Nanobody variants against a GGDEF domain-containing protein

The target was a GGDEF domain-containing protein from Nitrobacteraceae.

Target sequence, possibly a single domain of the protein: MNDLHAWLSQQHHGLRTFRTFQQKLETLGRDDPAQRGLCRLLSGLVGSYIEAFDEAPLPVEIAEGAYHRLLTLVESIDLNADAHRRLADINRVAESRLWR

Starting nanobody sequence: EVQLVESGGRLVRTGGSLRLSCAASGFISSIQVIGWFRQAPGKEREVVAAIYPGYDATWHADFVKGRFTISRDNAKNTVYLQMNSLKPEDTAVYYCAANVRPFGFKASRIDYWGQGTQVTVSS

Predicted starting complex, target first:
Amino acid sequence: MNDLHAWLSQQHHGLRTFRTFQQKLETLGRDDPAQRGLCRLLSGLVGSYIEAFDEAPLPVEIAEGAYHRLLTLVESIDLNADAHRRLADINRVAESRLWR
Amino acid sequence: EVQLVESGGRLVRTGGSLRLSCAASGFISSIQVIGWFRQAPGKEREVVAAIYPGYDATWHADFVKGRFTISRDNAKNTVYLQMNSLKPEDTAVYYCAANVRPFGFKASRIDYWGQGTQVTVSS
């Protein structure tokens, strides 16, 4: 997750960034079973944002907000955490929205 | 429920101007995005412009940038589309549309449609 955050922090806030991030999550979850559940949950969150705005109006204000929300969320996740922290991270992702 | 009523469509000459109005009524505080689609004969509906009130943000399709401007009058609960430098290619039925949920503003996901107003641009 540190590598994902570092990469994300240097990207533009366009939908391509979100699609690429989703691809990186799929690879990470495929390669590391311990993180697979969290990666799929994050991928679902990002996927719903992409679906909502793909080929649809996306003002810069919404795109910037979504990017910063994702960046903050990813920064907060500790992939080396014990079971209690991992449950908290999962629940936080499950309650998140990237717009509004 | 939300009701949308368009007005202002008519015949204009190439290069002319026209302003469309969309009066919104009902549970309008729930609107997350409102704007305009158009449908030319034999073509699919395409998004023209949109306003996201919660962000005070507007969006215009590339094919109308510099010519069309979406705006809103909060006191009248009315959304406008100012159409300048009109071309024959702008001939279409124009629809007001709104979503009350945070889904994208695309034809397959619109919660409420107006009846449409015909705009015809003659050579």

All structures and binding outcomes described here were computed, and none was tested by experiment.

The first design carried Y52F in CDR2 of the binder. Tyr52 had rested against the target's Phe53, Pro59 and Ile62 and hydrogen-bonded to the backbone of its Pro57. The model suggested that Y52F left affinity higher than before, and this design became the current lead. Phe52 lay against target Pro57, Pro59 and Ile62 without the hydrogen bond. In such nonpolar surroundings, burying a hydroxyl may have cost more than its bond repaid.

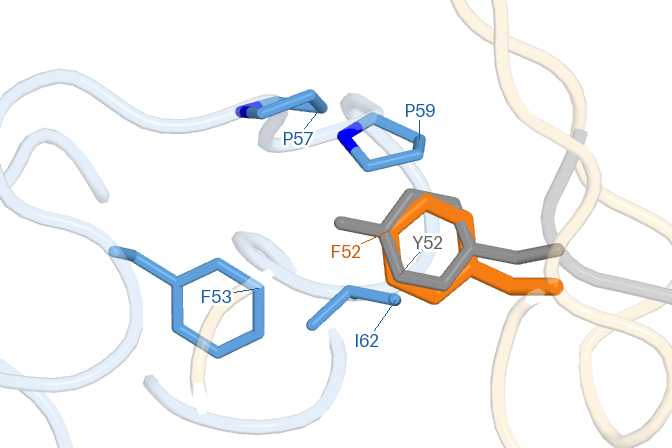
Y52F beside target Phe53, Pro57, Pro59 and Ile62, with the old side chain gray, the new one orange and the target's residues blue. The close-ups each come from a single predicted structure, whose polar contacts are dashed; some don't hold up in repeat predictions, and the text doesn't count them.

A57H/R101W/K106M was built on that lead. Binder Ala57, in CDR2, had touched target Pro59 and Glu61. In CDR3, Arg101 had no lasting partner, while Lys106 met target Ala56 and hydrogen-bonded to the backbone of Glu51 and Asp54. On this prediction, the mutations would make binding much weaker. No reliable complex emerged. Methionine cannot donate lysine's hydrogen bonds, which may have contributed.

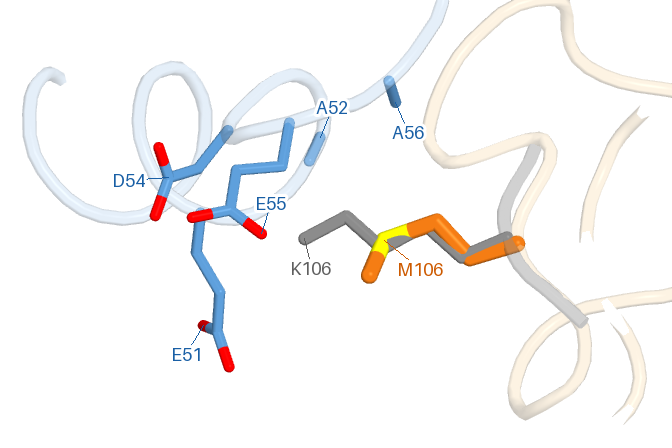
K106M with target Glu51, Asp54 and Ala56.

In F52L/Y55F/G104Y, binder Phe52 was replaced along with Tyr55, which had contacted target Ile62, Trp99 and Arg100 and hydrogen-bonded to the Arg100 backbone. Binder Gly104 had only grazed target Ala52. In silico, the combination lowered affinity sharply. The binder could not be placed with confidence, so the smaller side chain, the missing hydroxyl and the added CDR3 bulk all remained possible causes.

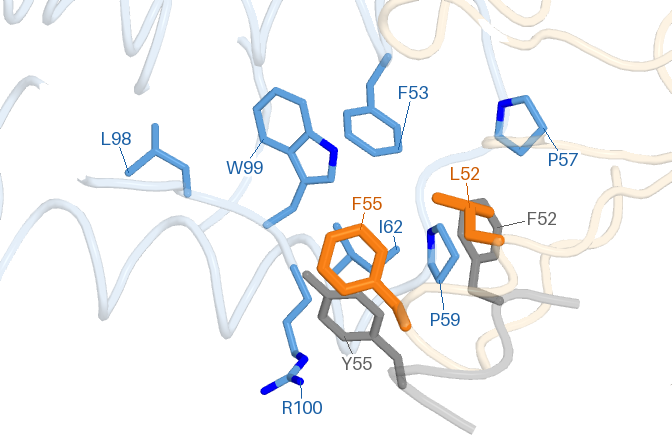
Y55F and F52L among target Pro57, Pro59, Ile62, Trp99 and Arg100.

F52L/A57I/F105L altered binder residues around the target's prolines: Phe52 had touched Pro57, Pro59 and Ile62, Ala57 had touched Pro59 and Glu61, and Phe105 had touched Pro57. Were it adopted, the target would be expected to be held far more weakly. The binding geometry was unresolved. Leucine may be a poor substitute for the flat aromatic faces that often suit proline rings.

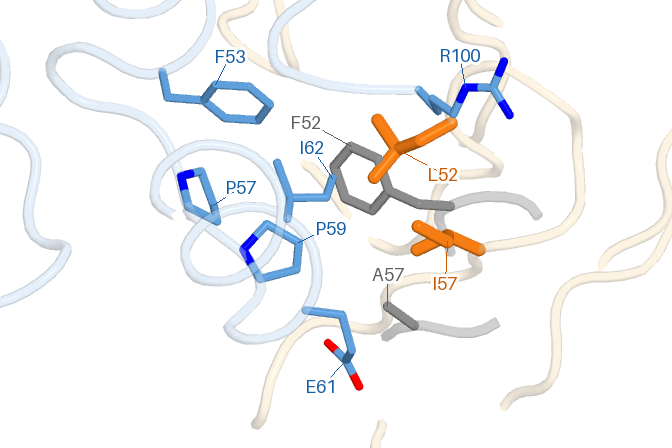
F52L and A57I near target Pro57, Pro59, Glu61 and Ile62.

Y55F/A57R removed the hydroxyl of binder Tyr55, which had bonded to the target's Arg100 backbone, and lengthened binder Ala57, beside target Pro59 and Glu61. The model suggested that the pair left affinity far lower than before, and it gave no dependable arrangement. Any attraction between arginine and Glu61 apparently failed to offset the extra bulk, the lost hydroxyl or both.

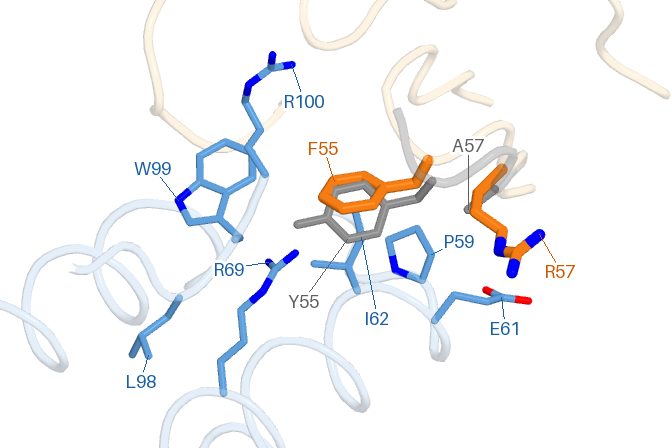
Y55F and A57R with target Pro59, Glu61, Ile62 and Arg100.

A57H was then tested alone, replacing the binder methyl group that had met target Pro59 and Glu61. On this prediction, it would make binding much weaker. His57 kept Pro59 but lost Glu61. Binder Tyr55 now touched Glu61 and gave up both its packing and its hydrogen bond with target Arg100, although the backbone of binder Pro102 gained a bond to target Trp99. The ring probably fitted poorly and disturbed the nearby tyrosine.

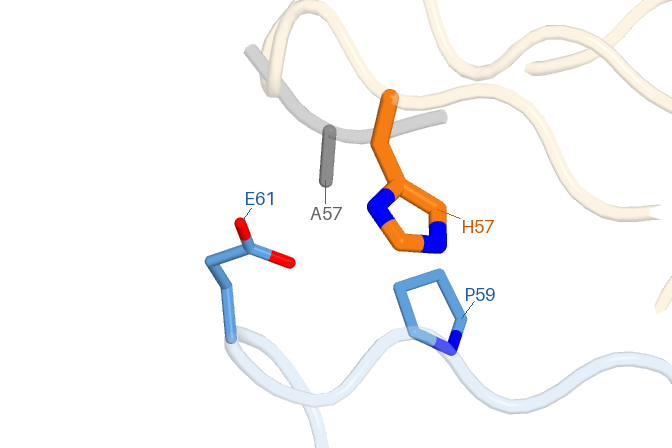
A57H beside target Pro59 and Glu61.

A57M/W59Y/F103W changed the same alanine together with binder Trp59, which had covered target Pro57, Leu58 and Pro59, and binder Phe103, which had brushed target Ala52. In silico, affinity fell steeply. With no trustworthy structure, crowding by methionine or the new tryptophan could not be separated from the smaller ring at position 59.

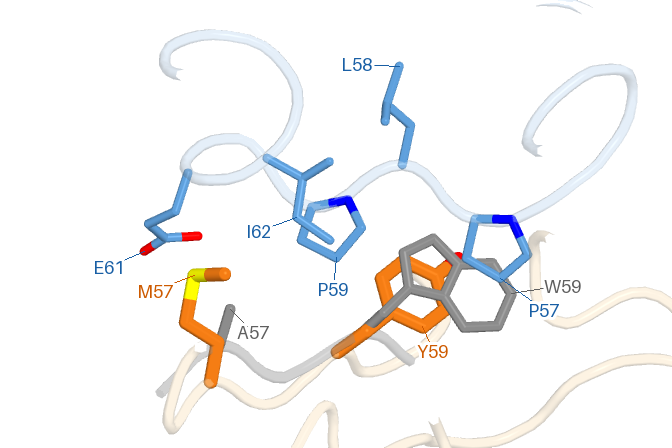
A57M and W59Y along target Pro57, Leu58, Pro59 and Glu61.

F52L/Y55D/K106L replaced the binder's Phe52, which had lain on the target prolines, and its Tyr55 and Lys106, which had bonded to the target backbone. Were these mutations adopted, the predicted hold on the target would be far weaker. No clear binding mode was found. Leucine lacks a side-chain donor, and aspartate near target Glu61 might have been repelled.

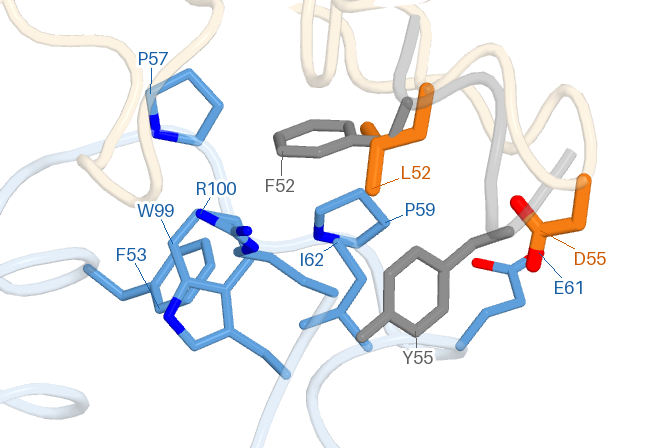
Y55D and F52L laid onto the current lead's pose, with target Pro59, Glu61, Ile62 and Arg100.

A57S added a hydroxyl to binder Ala57, at its contact with target Pro59 and Glu61. The model suggested that this left affinity lower than before. Ser57 still touched Pro59 and formed a hydrogen bond to Glu61. That bond presumably did not repay the cost of stripping water from the polar groups, so a nonpolar contact seemed preferable even beside an acid.

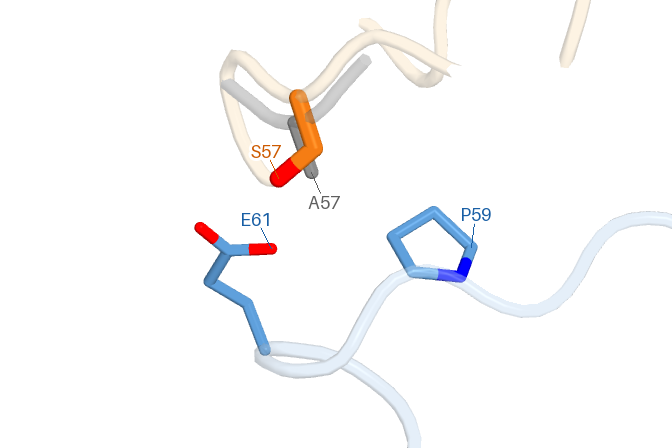
A57S beside target Pro59 and Glu61.

Y55H/W59R/P102A replaced binder Tyr55, against target Ile62, Trp99 and Arg100, binder Trp59, over target Pro57 to Pro59, and binder Pro102, in faint contact with target Ala52 and Trp99. On this prediction, binding would be much weaker. The binder's placement was uncertain. Trading aromatic surface for smaller or charged groups probably suited this largely nonpolar patch poorly.

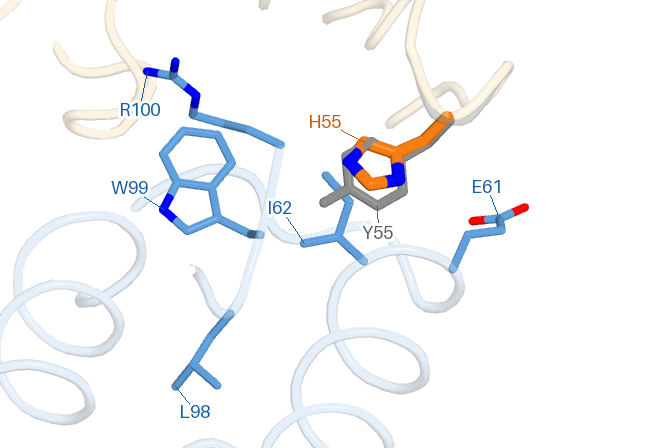
Y55H laid onto the current lead's pose, with target Glu61, Ile62, Trp99 and Arg100.

A57Y/P102W put large rings in place of binder Ala57, next to target Pro59 and Glu61, and binder Pro102, near target Ala52 and Trp99. In silico, affinity dropped greatly. Tyr57 met target Leu58 and Pro59, while Trp102 reached Ile62, Trp99 and Arg100 and bonded through its backbone to Trp99. However, binder Phe52 lost Ile62 and binder Tyr55 lost Arg100. The new contacts seemed to displace more useful ones.

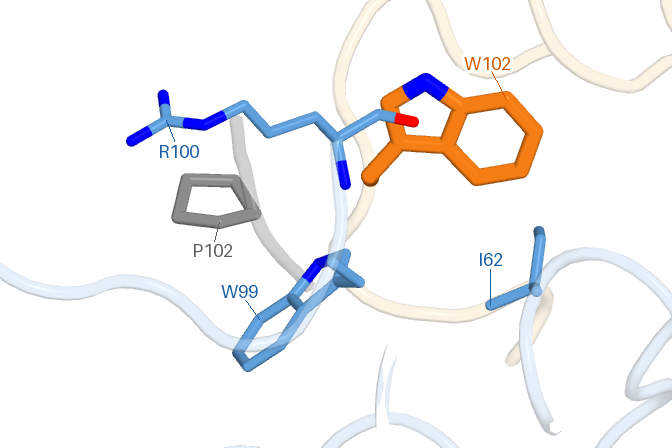
P102W with target Ile62, Trp99 and Arg100.

Q32W/F52V/P102Y enlarged the binder's Pro102 and its CDR1 residue Gln32, which had skimmed target Arg100, and shortened its Phe52, on target Pro57, Pro59 and Ile62. Were it adopted, the modelled hold on the target would be far weaker. No credible complex formed in the model. Valine may have left a gap, or the added rings may have lacked room.

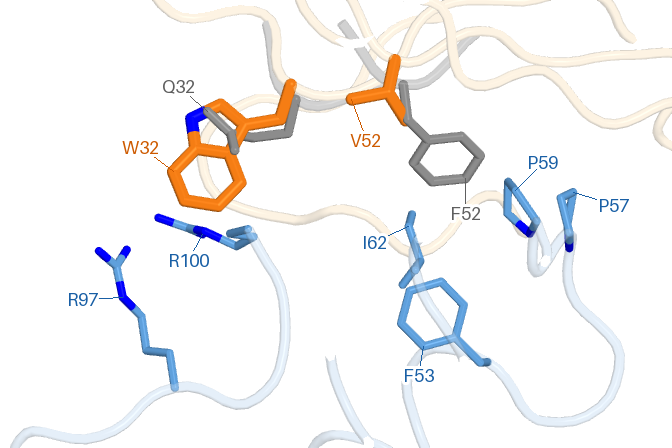
F52V and Q32W laid onto the current lead's pose, with target Pro57, Pro59, Ile62 and Arg100.

F52M/Y55R/P102N exchanged binder Phe52 and Tyr55, which had shared target Ile62, for flexible chains, and made binder position 102 polar. The model suggested that this left affinity far lower, without settling on a structure. Loss of the rigid rings was a plausible cause, though no single mutation could be blamed.

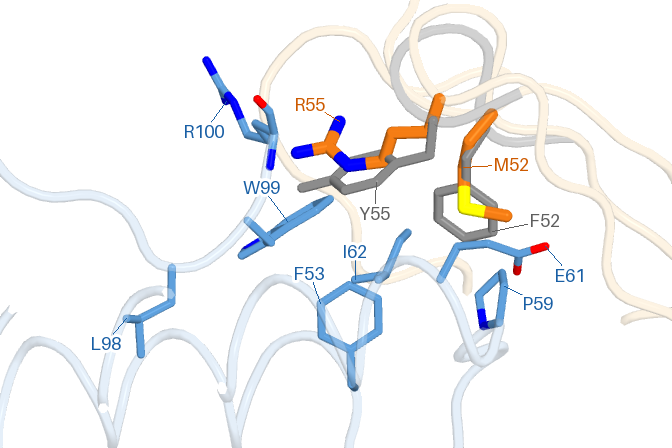
Y55R and F52M laid onto the current lead's pose, with target Pro59, Glu61, Ile62 and Arg100.

A57V/R101G/F103P changed binder Ala57, on target Pro59 and Glu61, the binder's unpartnered Arg101, and its Phe103, which had scarcely reached target Ala52. On this prediction, the mutations would make binding much stronger, and they joined Y52F in the current lead. Val57 kept both of alanine's partners, Pro103 nestled against target Phe53 and Trp99, and Gly101 made no persistent contact. Binder Tyr55 gained packing with target Glu61 and binder Arg109 with target Glu51, while binder Phe52 left target Pro57. Compact valine may have filled a space too tight for larger residues, and glycine and proline may have reshaped CDR3, but their contributions were not separated.

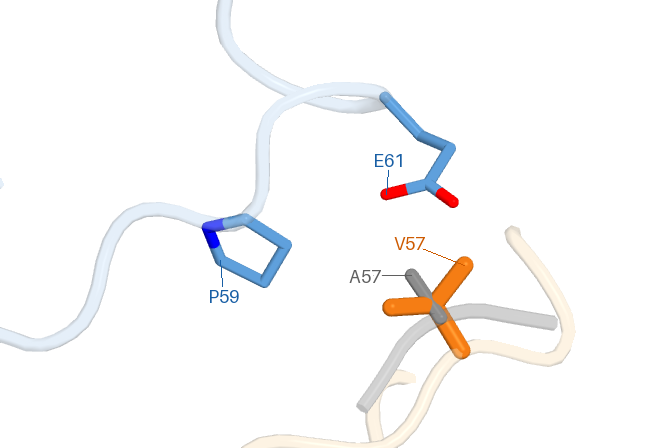
A57V beside target Pro59 and Glu61.

G54S/R109H altered binder Gly54, in CDR2, whose backbone had bonded to target Arg100, and binder Arg109, in CDR3, which had touched target Glu51 and Ala52 and formed a salt bridge with Glu51. In silico, the pair raised affinity, and this design became the current lead. Ser54 kept the backbone bond and added packing against Arg100, whose own backbone gained a bond from binder Gln32. His109 touched and hydrogen-bonded to Glu51. A closer fit around Arg100 may have outweighed the lost salt bridge, although neither mutation was tried alone.

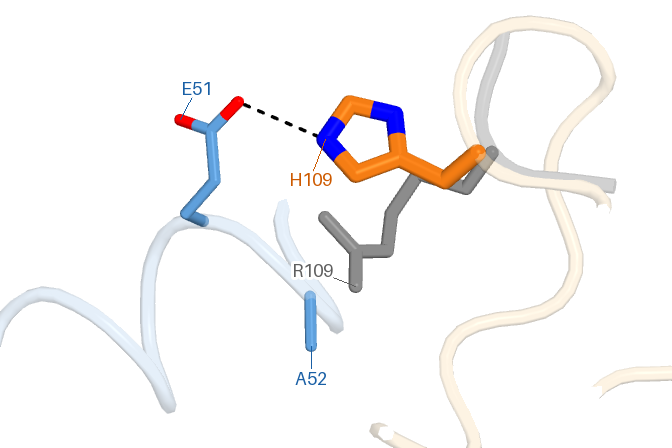
R109H beside target Glu51 and Ala52.

V57Y/P102F/G104W placed aromatic rings at binder Val57, on target Pro59 and Glu61, binder Pro102, on target Trp99, and binder Gly104, just within reach of target Ala52 and Phe53. Were it adopted, the target would be held far more weakly, by the model's estimate. Tyr57 met target Leu58 and Pro59, Phe102 met Arg97 and Trp99, and Trp104 met Ala52, Phe53 and Trp99. The binder shifted, its Phe52 losing Ile62 and its Gln32 and Ser54 losing their bonds to Arg100. The bulk probably pushed it out of its seat.

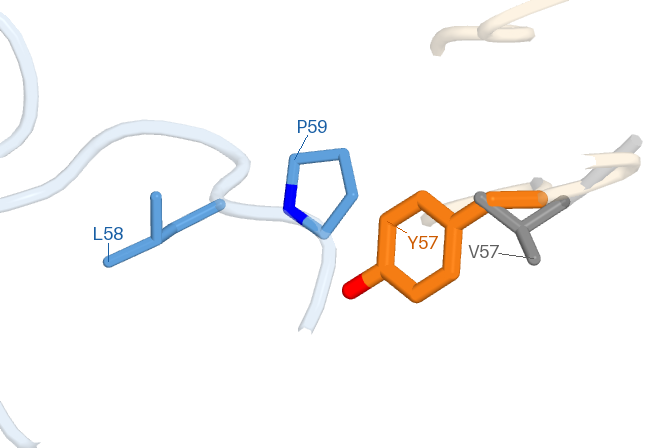
V57Y with target Leu58 and Pro59, the previous binder laid onto the new pose.

S54T/V57G/F105I changed binder Ser54, against target Arg100, binder Val57, against target Pro59 and Glu61, and binder Phe105, against target Pro57. The model suggested that affinity ended far lower than before. Thr54 and Ile105 kept their partners, but Gly57 made no stable contact and binder Trp59 lost target Pro59. Uncovering that proline was a likely cost, though the other mutations may have added to it.

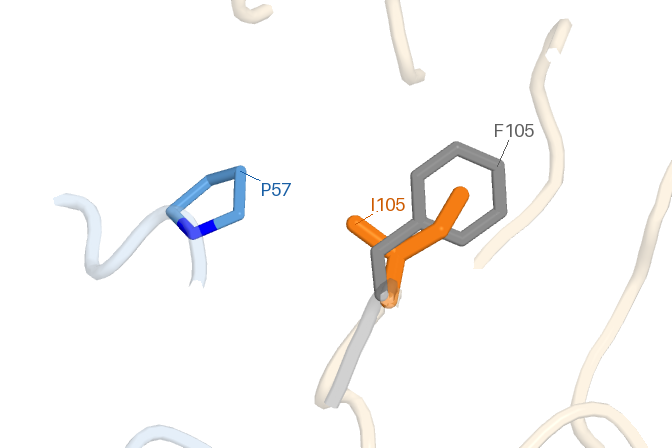
F105I beside target Pro57.

The best design overall was Y52F/G54S/A57V/R101G/F103P/R109H. It was predicted to bind far better than the starting nanobody, through a confidently modelled interface.

Final nanobody sequence: EVQLVESGGRLVRTGGSLRLSCAASGFISSIQVIGWFRQAPGKEREVVAAIFPSYDVTWHADFVKGRFTISRDNAKNTVYLQMNSLKPEDTAVYYCAANVGPPGFKASHIDYWGQGTQVTVSS

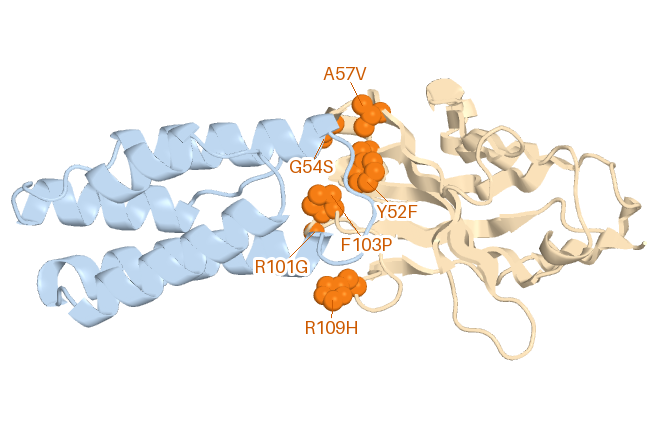
The whole final complex, with the target pale blue, the binder pale orange and the side chains that differ from the start as orange spheres.

The predictions favored aromatic cover over the target's Pro57, Pro59 and Ile62, supplied by binder Phe52, Tyr55, Trp59 and Phe105 with help from framework Val47. Phenylalanine was preferred to tyrosine at binder position 52, while the other rings were replaced only in combinations. Binder position 57 suited a small nonpolar side chain, valine in the best design, and prolines at 102 and 103 lay against target Trp99. Around this core, the favored design used binder Gln32, Ser54 and Tyr55 to hydrogen-bond to target Arg100, binder Lys106 to reach the backbone of target Glu51 and Asp54, and binder His109 to engage Glu51. The predictions disfavored polar or bulky residues at binder position 57, combinations that stripped the aromatic rings or Lys106, and combinations that added large rings at 102 to 104, where new contacts could come at the expense of those with target Ile62 and Arg100.